# Minibinder mutations against Methanosarcina phosphopantetheine adenylyltransferase

The binder covered a patch of Methanosarcina phosphopantetheine adenylyltransferase where a helix lies beside a strand and a long loop. Prolines, tyrosines and a leucine gave this surface a largely nonpolar middle, with charged side chains around it. All structures and binding outcomes here were computational estimates, and none was measured.

Target sequence: MPKVAVGGTFQYFHDGHAKLIEKAFEIAEDGKVHIGLTSDEMLSKSHSVDNYEKRRNWLLQYIKEMGIPDDRYEITKLNDPYGPALEEDFDYIIVSPETYPVALKMNRIREEKGKKLLEIVYVEYVMAEDGIPISSTRIAKGEIDRHGRLKKNIKHCNTKN

Starting binder, 80 residues: QSEEEREIEREADRDMDEFIRILQRNRSKLSPEVYRFFMKAFVKGYMKVENAEDIKKFIAFIKALIPLLELYIKLAENSQ

Predicted starting complex, target first:
Amino acid sequence: MPKVAVGGTFQYFHDGHAKLIEKAFEIAEDGKVHIGLTSDEMLSKSHSVDNYEKRRNWLLQYIKEMGIPDDRYEITKLNDPYGPALEEDFDYIIVSPETYPVALKMNRIREEKGKKLLEIVYVEYVMAEDGIPISSTRIAKGEIDRHGRLKKNIKHCNTKN
Amino acid sequence: QSEEEREIEREADRDMDEFIRILQRNRSKLSPEVYRFFMKAFVKGYMKVENAEDIKKFIAFIKALIPLLELYIKLAENSQ
């Protein structure tokens, strides 16, 4: 069964994060997804980011809404950009444009150590209504919601979140 | 794998690291569209690499992207 790695900060959990997580479970089939969640200590101070537990709770809420059993995944706190996928026997790493360069460097290190390379699965940006990518920065600035809807139009949407 | 191929791979690694470092350190200065353009250019450029000759083309591509990125950063700084 495939062993799949995916990592991120998952701040202001949005449809881009959802697509990444959904791809990870798709690739894993009946196997296990290992989700690396960045620690507070790793984060830059460029904008406000919720603490680890709040980000973890939102991620867990989404996974439970997907109907995924608890034994199909685990969430690990990351204190470095590579996490367990650098050393452990993983088959796949699921990446966004932001994490693609990290995965390339990880495979270079793994090759130097004589480990098999991770198969990199790339997930493209998810676009907001205006054709610009959904990002936590845009949500923090109040430009869009987590589904990429423009804020001045949000009251027309009968959303459950 | 020849020593020349290993040296080309190391050069590509250095150029990739430099490009990504410049892009990410200056993210707040760039519009989301410009940031997306450079990040996608990097990803799509690397995805075309299948052999050692492609690595040489990728190095040339990244070396051309760096001064273009620096120009966009400078223009963004001058327009605040």
């Amino acid at each position: 069964m495939p062993k799949v790695a995916v990592g991120g900060t998952f701040q202001y959990f949005h449809d881009g994060h959802a697509k990444l997580i959904e791809k990870a479970f798709e690739i894993a089939e009946d196997g296990k997804v290992h989700i690396g969640l960045t620690s507070d200590e790793m984060l830059s101070k460029s904008h406000s980011v919720d603490n680890y537990e709040k980000r973890r709770n939102w991620l867990l809420q989404y996974i439970k809404e997907m109907g995924i059993p608890d034994d199909r995944y685990e969430i690990t706190k990351l204190n470095d950009p590579y996490g367990p996928a650098l050393e452990e026997d993983f088959d796949y790493i699921i990446v966004s444009p932001e994490t693609y360069p990290v995965a390339l460097k990880m495979n270079r290190i793994r090759e130097e150590k004589g480990k098999k390379l991770l198969e990199i699965v790339y997930v493209e940006y998810v676009m907001a209504e205006d054709g610009i990518p959904i990002s936590s920065t845009r949500i923090a600035k109040g430009e869009i919601d987590r589904h990429g809807r423009l804020k001045k139009n949000i009251k027309h949407c009968n959303t459950k979140n | 794998q020849s020593e020349e191929e290993r040296e080309i791979e190391r050069e590509a690694d250095r150029d990739m690291d430099e490009f990504i470092r410049i892009l990410q350190r200056n993210r707040s200065k760039l519009s989301p569209e410009v940031y997306r353009f450079f990040m996608k250019a990097f990803v799509k450029g690397y995805m075309k690499v299948e052999n050692a000759e492609d690595i040489k083309k990728f190095i040339a591509f990244i070396k051309a992207l760096i001064p273009l990125l620096e120009l966009y950063i400078k223009l963004a700084e001058n327009s605040q």

The binder's first helix lay against the target helix bearing E98, P101 and K105. Its second helix touched that helix too and reached across to target Y122 on the strand and E124, Y125, I132 and P133 in the loop. Each design was made from the best one so far, the incumbent, and compared with it.

## Design 1: Q24->Y

Introducing Q24->Y was predicted to lower binding sharply. Q24, in the binder's first helix, had only grazed target E98, and with tyrosine there the binder could not be placed reliably. So slight a contact did not explain so large a loss. The starting design remained the incumbent.

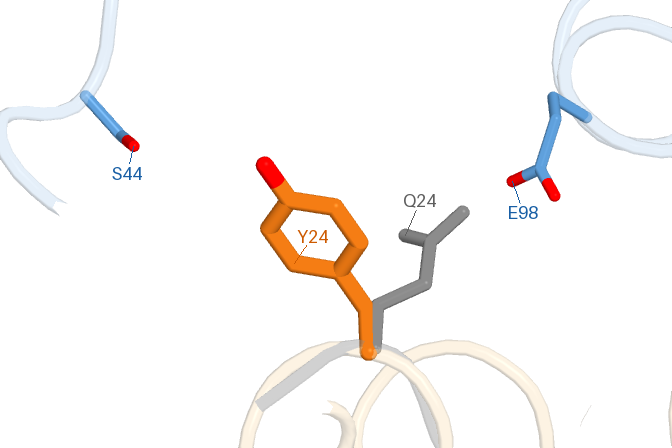
Q24->Y overlaid on the earlier pose, with the old side chain in gray, the new one in orange and target S44 and E98 in blue. The close-ups each come from a single predicted structure, whose polar contacts are dashed; the text goes by what most predictions agree on, which may be fewer bonds.

## Design 2: M16->K

For M16->K, the model expected binding to fall steeply. M16, in the first helix, had lightly touched target L104, and the mutant had no dependable binding mode. A charge may have been costly beside that leucine, or lysine may have disturbed the binder's own packing. Methionine stayed.

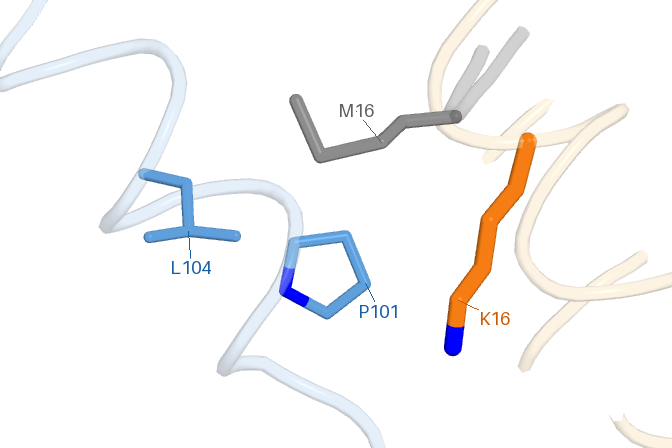
M16->K beside target P101 and L104.

## Design 3: R36->N

The predicted affinity with R36->N trailed the incumbent's by a wide margin. From the second helix, R36 had rested against Y125 and P133 in the target loop. Asparagine left the placement of the binder uncertain, perhaps because a short amide offered those rings too little surface. The mutation was dropped.

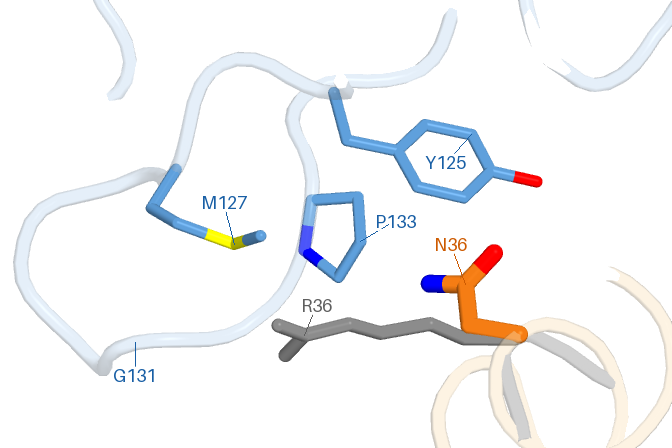
R36->N overlaid on the earlier pose, near target Y125, M127 and P133.

## Design 4: R27->K

Introducing R27->K was predicted to raise binding. R27, in the first helix, had formed a salt bridge with target E98, whereas lysine only brushed that glutamate. The mutation kept a positive charge near the acid, but the contacts did not account for the gain. The design with K27 became the incumbent.

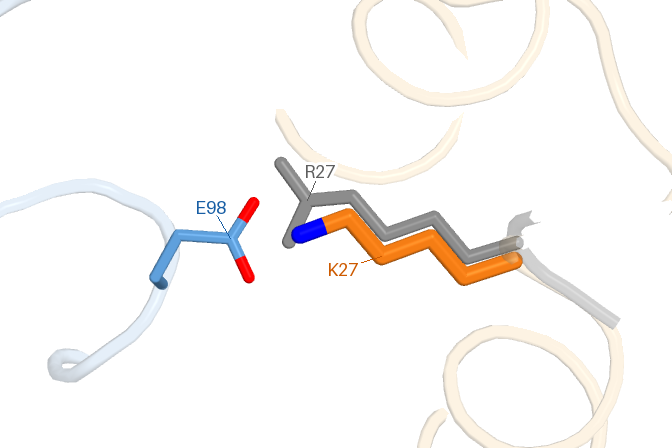
R27->K beside target E98.

## Design 5: V43->A

For V43->A, binding was expected to fall a long way. V43, in the second helix, had nestled among target P97, Y100 and Y122, and no convincing complex emerged with alanine. Removing valine's methyl groups probably left a gap among these rings in the middle of the interface. Valine was retained.

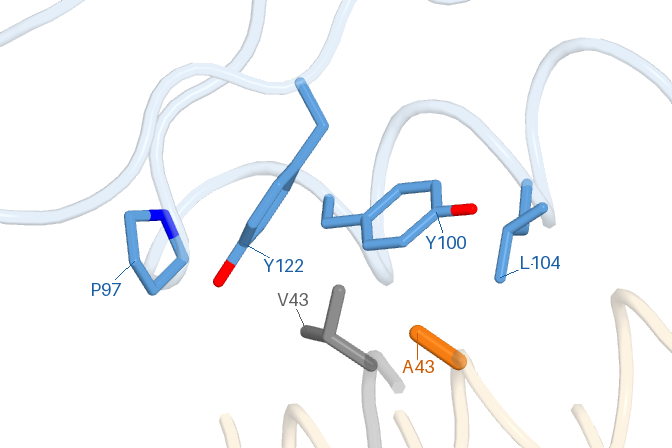
V43->A among target P97, Y100, L104 and Y122.

## Design 6: D13->T + M16->Q

The modelled affinity with D13->T + M16->Q lay far below the incumbent's. In the incumbent's first helix, D13 formed a salt bridge with target R108 and M16 skimmed target L104. The mutant could not be positioned with confidence. Threonine removed a complementary charge and glutamine made a nonpolar position polar, so either could have contributed. Neither was kept.

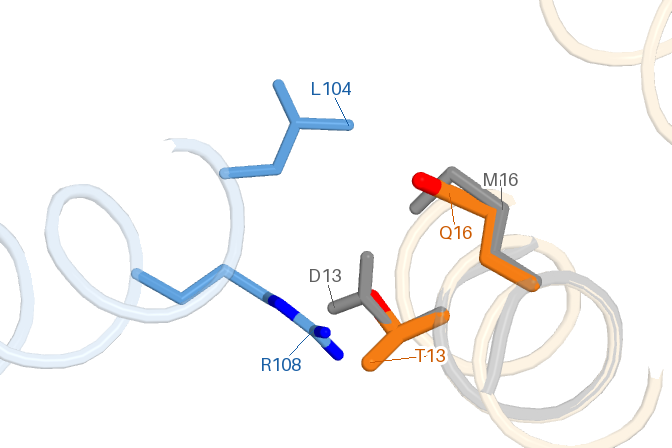
D13->T + M16->Q overlaid on the earlier pose, near target L104 and R108.

## Design 7: Y46->H

Introducing Y46->H raised predicted binding. Y46, in the second helix, had lain against target Y100 and L104. Histidine preserved both contacts and added a hydrogen bond to Y100, while the binder's M47 also came to rest on that tyrosine. The smaller ring plausibly fitted more closely and put a nitrogen within bonding reach. H46 joined K27 in the incumbent.

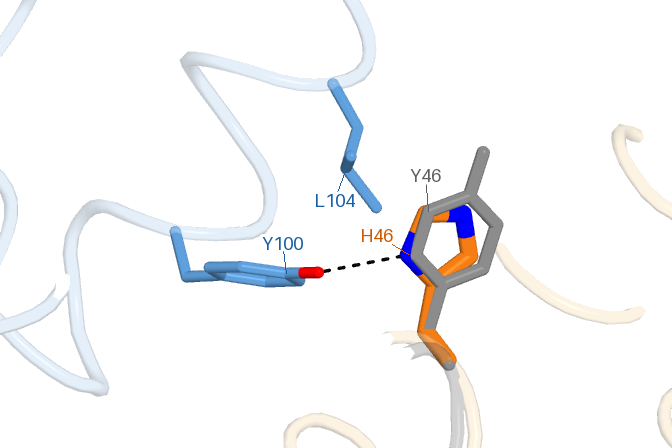
Y46->H beside target Y100 and L104.

## Design 8: I20->W + K44->Y

For I20->W + K44->Y, the model expected a large fall in binding. In the first helix, tryptophan touched target P101 as isoleucine had. In the second, tyrosine replaced lysine's salt bridge to target E124 with a hydrogen bond and leaned on target Y122. Binder M39 gained contact with target E98, but binder Y35 lost its hydrogen bond to E98 and binder E33 parted from target I132.

The lost charge pair or the added bulk may have outweighed the new contacts. Both mutations were discarded.

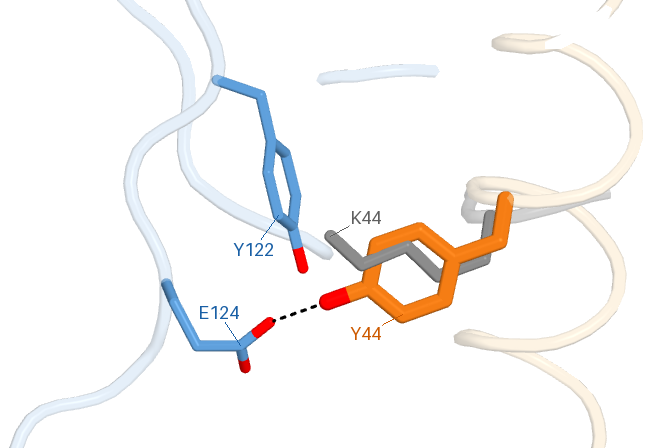
K44->Y beside target Y122 and E124.

## Design 9: K27->L + R36->E

The computed affinity with K27->L + R36->E fell far short of the incumbent's. Binder K27 had grazed target E98, and binder R36 had stretched over target Y125, M127 and P133. No reliable arrangement was found for the mutant. Removing positive charges and adding a negative one probably suited a surface bearing E98 and E124 poorly. The incumbent stood.

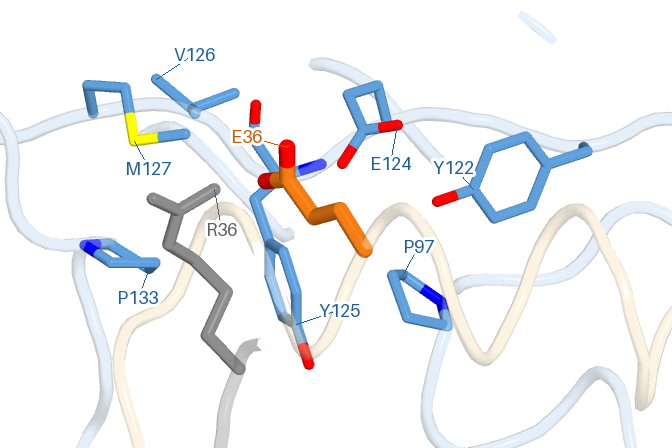
R36->E overlaid on the earlier pose, with target residues including E124, Y125, M127 and P133.

## Design 10: K27->L

Introducing K27->L alone was predicted to lower binding greatly. Leucine had no lasting contact with the target, where lysine had brushed E98. Binder Y35 also lost its packing against E98, and binder K44 its salt bridge to target E124. Since both arginine and lysine had served at position 27, a positive charge near E98 appeared useful even without a close ion pair. Lysine stayed.

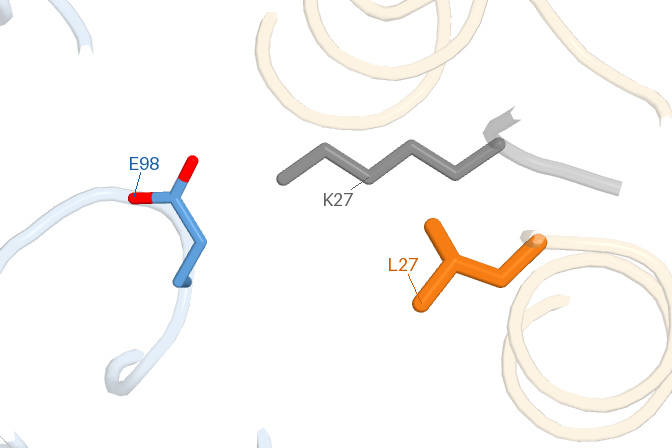
K27->L near target E98.

## Design 11: I20->V + Y35->R

For I20->V + Y35->R, binding was expected to drop steeply. Valine still touched target P101. In the second helix, however, Y35 had both lain against target E98 and hydrogen-bonded to it, whereas arginine found no steady partner despite its complementary charge. The binder shifted, separating its E33 from target I132 and breaking the salt bridge from its K44 to target E124.

The tyrosine may have helped set the binder's position, although a contribution from valine could not be excluded. Neither mutation went forward.

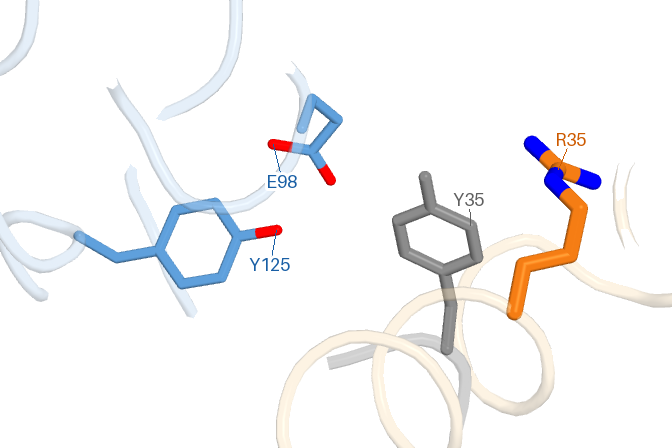
Y35->R near target E98 and Y125.

## Design 12: Y35->A + F42->W

The affinity predicted for Y35->A + F42->W was far behind the incumbent's. From the second helix, Y35 had engaged target E98, and F42 had covered target Y100, P101 and L104. The mutant's placement was unresolved. Alanine removed a ring and its hydroxyl, while tryptophan may have been too large for the space that phenylalanine filled. These effects could not be separated, and both mutations were dropped.

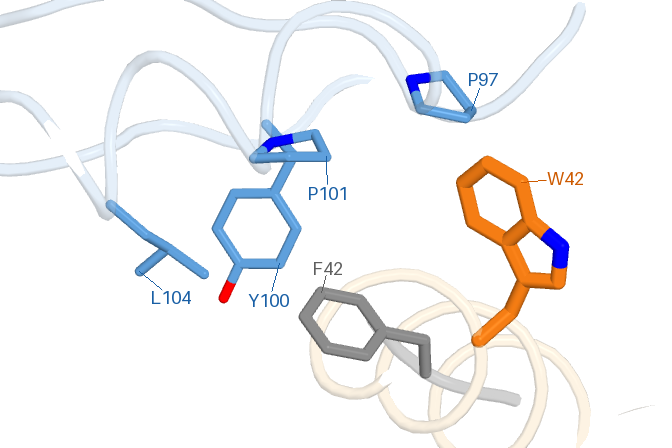
F42->W among target P97, Y100, P101 and L104.

## Design 13: D13->N

Introducing D13->N lowered predicted binding. Asparagine stayed against target R108 but lost aspartate's salt bridge. At target E98, binder K27 gained a salt bridge while binder Y35 lost its hydrogen bond. Because aspartate and asparagine are nearly the same shape, the result suggested that the negative charge itself mattered at this first-helix position. D13 was retained.

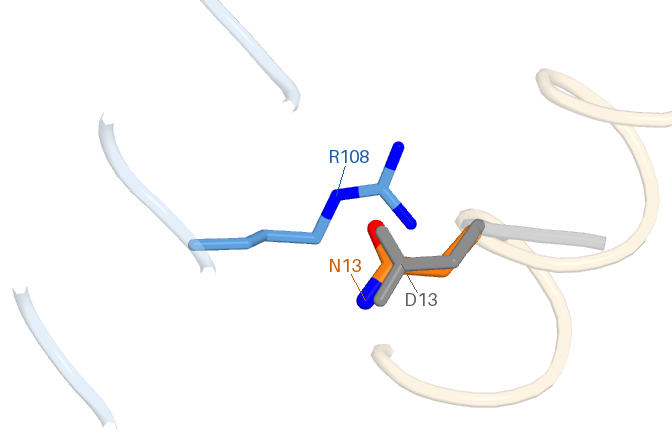
D13->N beside target R108.

## Design 14: D17->G + K40->Y

For D17->G + K40->Y, the model expected binding to fall sharply. In the incumbent, D17 in the first helix formed a salt bridge with target R108, as K40 in the second did with target E124. The mutant lacked both charges and gave no trustworthy complex. Glycine could also have loosened its helix, but neither mutation was tested alone. The incumbent was unchanged.

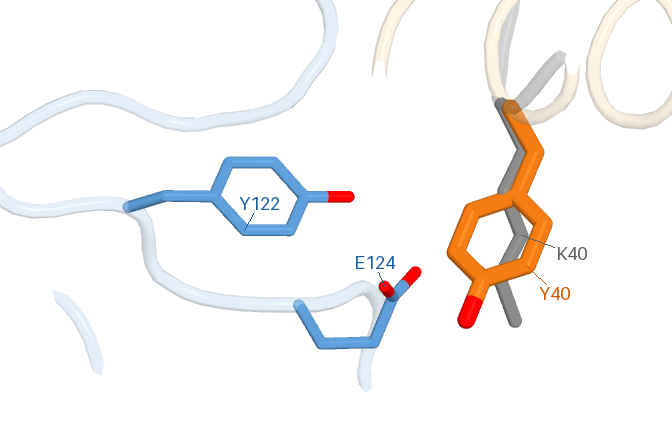
K40->Y overlaid on the earlier pose, near target Y122 and E124.

## Design 15: D13->Y + H46->Y

The modelled affinity with D13->Y + H46->Y trailed the incumbent's badly. The mutations removed the aspartate that paired with target R108 and the histidine that hydrogen-bonded to target Y100, and the binder had no well-defined position. Y46 had allowed a defined complex in earlier designs, so the reversion alone seemed unlikely to explain the whole loss. D13 and H46 stayed.

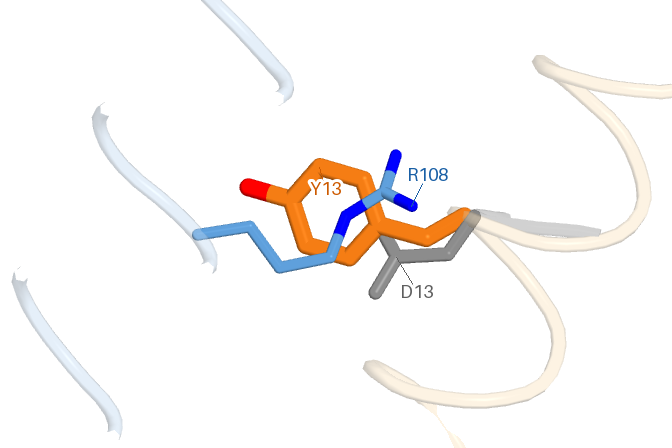
D13->Y overlaid on the earlier pose, beside target R108.

## Design 16: R36->H + K40->R

Introducing R36->H + K40->R was predicted to raise binding. At binder position 36, histidine gave up arginine's contact with target M127 but remained against Y125 and P133 and added a hydrogen bond to Y125. A turn further along the second helix, R40 kept the salt bridge to target E124 and rested on Y125, where lysine had rested on E124. Binder P32 also gained contact with target R138.

Both new side chains have flat, polar groups that may have suited the exposed tyrosine, though the gain could be credited only to the pair. H36 and R40 entered the incumbent.

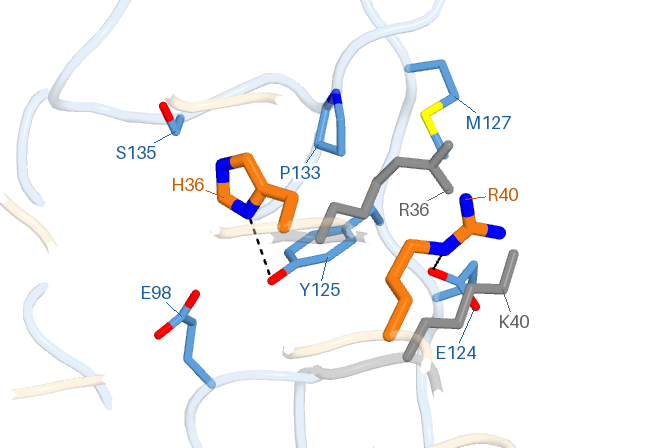
R36->H + K40->R with target residues including E124, Y125, M127 and P133.

## Design 17: Q24->Y + M47->L

For Q24->Y + M47->L, the model expected binding to hold about level. Tyrosine lost glutamine's faint contact with target E98, and leucine, in the second helix, lay against target Y100 and Y122 as methionine had. Q24->Y had been very costly in design 1, so its effect evidently depended on the accompanying sequence, in a way the contacts did not explain. Neither mutation was adopted.

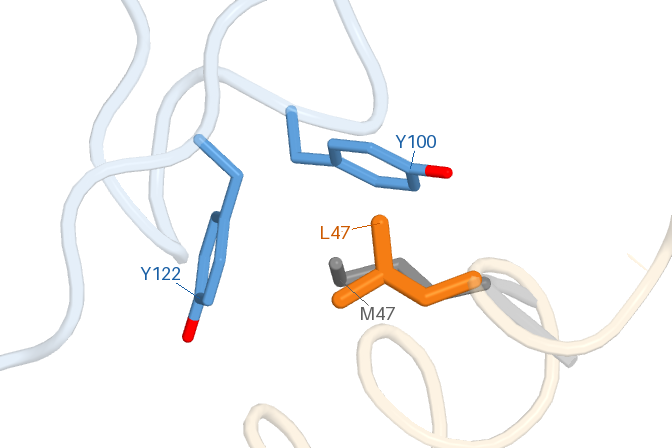
M47->L beside target Y100 and Y122.

## Design 18: E7->A + S28->E

The predicted affinity with E7->A + S28->E roughly equalled the incumbent's. Neither first-helix position had a persistent contact with the target before or after mutation, which probably explained why moving a negative charge between them mattered little. The incumbent was kept.

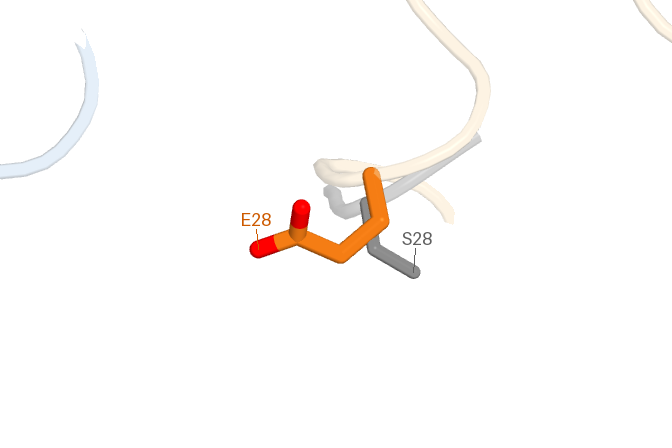
S28->E, with no target residue close enough to be drawn.

## The final design

Design 16 was the best overall, with predicted binding far better than at the start and a confidently modelled interface. It carried R27->K + R36->H + K40->R + Y46->H.

Final sequence: QSEEEREIEREADRDMDEFIRILQRNKSKLSPEVYHFFMRAFVKGHMKVENAEDIKKFIAFIKALIPLLELYIKLAENSQ

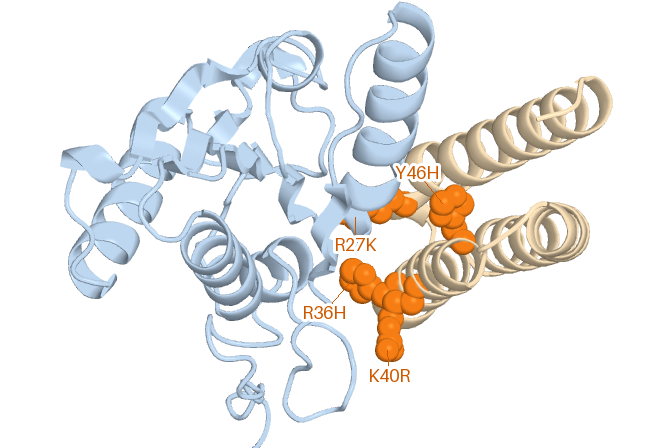
The final complex, with the target in pale blue, the binder in pale orange and the side chains that differ from the start as orange spheres.

## What the predictions favored

The predictions favored a closely fitted nonpolar center, with binder I20, M39, F42, V43 and M47 covering target P97, Y100, P101, L104 and Y122. Position 43 needed more bulk than alanine, while leucine appeared acceptable at 47. Around this center, the preferred side chains were rings that could both pack and hydrogen-bond: Y35 at target E98, H46 at target Y100 and, together with R40, H36 at target Y125.

At the rim, the favored charges complemented the target's. Binder D13 and D17 faced R108, binder R40 paired with E124, and near E98 position 27 did better with lysine than with arginine.

The single changes to avoid were neutralizing position 13, putting leucine at 27, lysine at 16 or asparagine at 36, and shrinking V43. Tyrosine at 24 was risky, depending on the background. Replacing Y35, putting tryptophan at 20 or 42, and removing the charge at 17, 40 or 44 all accompanied large predicted losses, but only in paired mutations, so those cautions were less certain.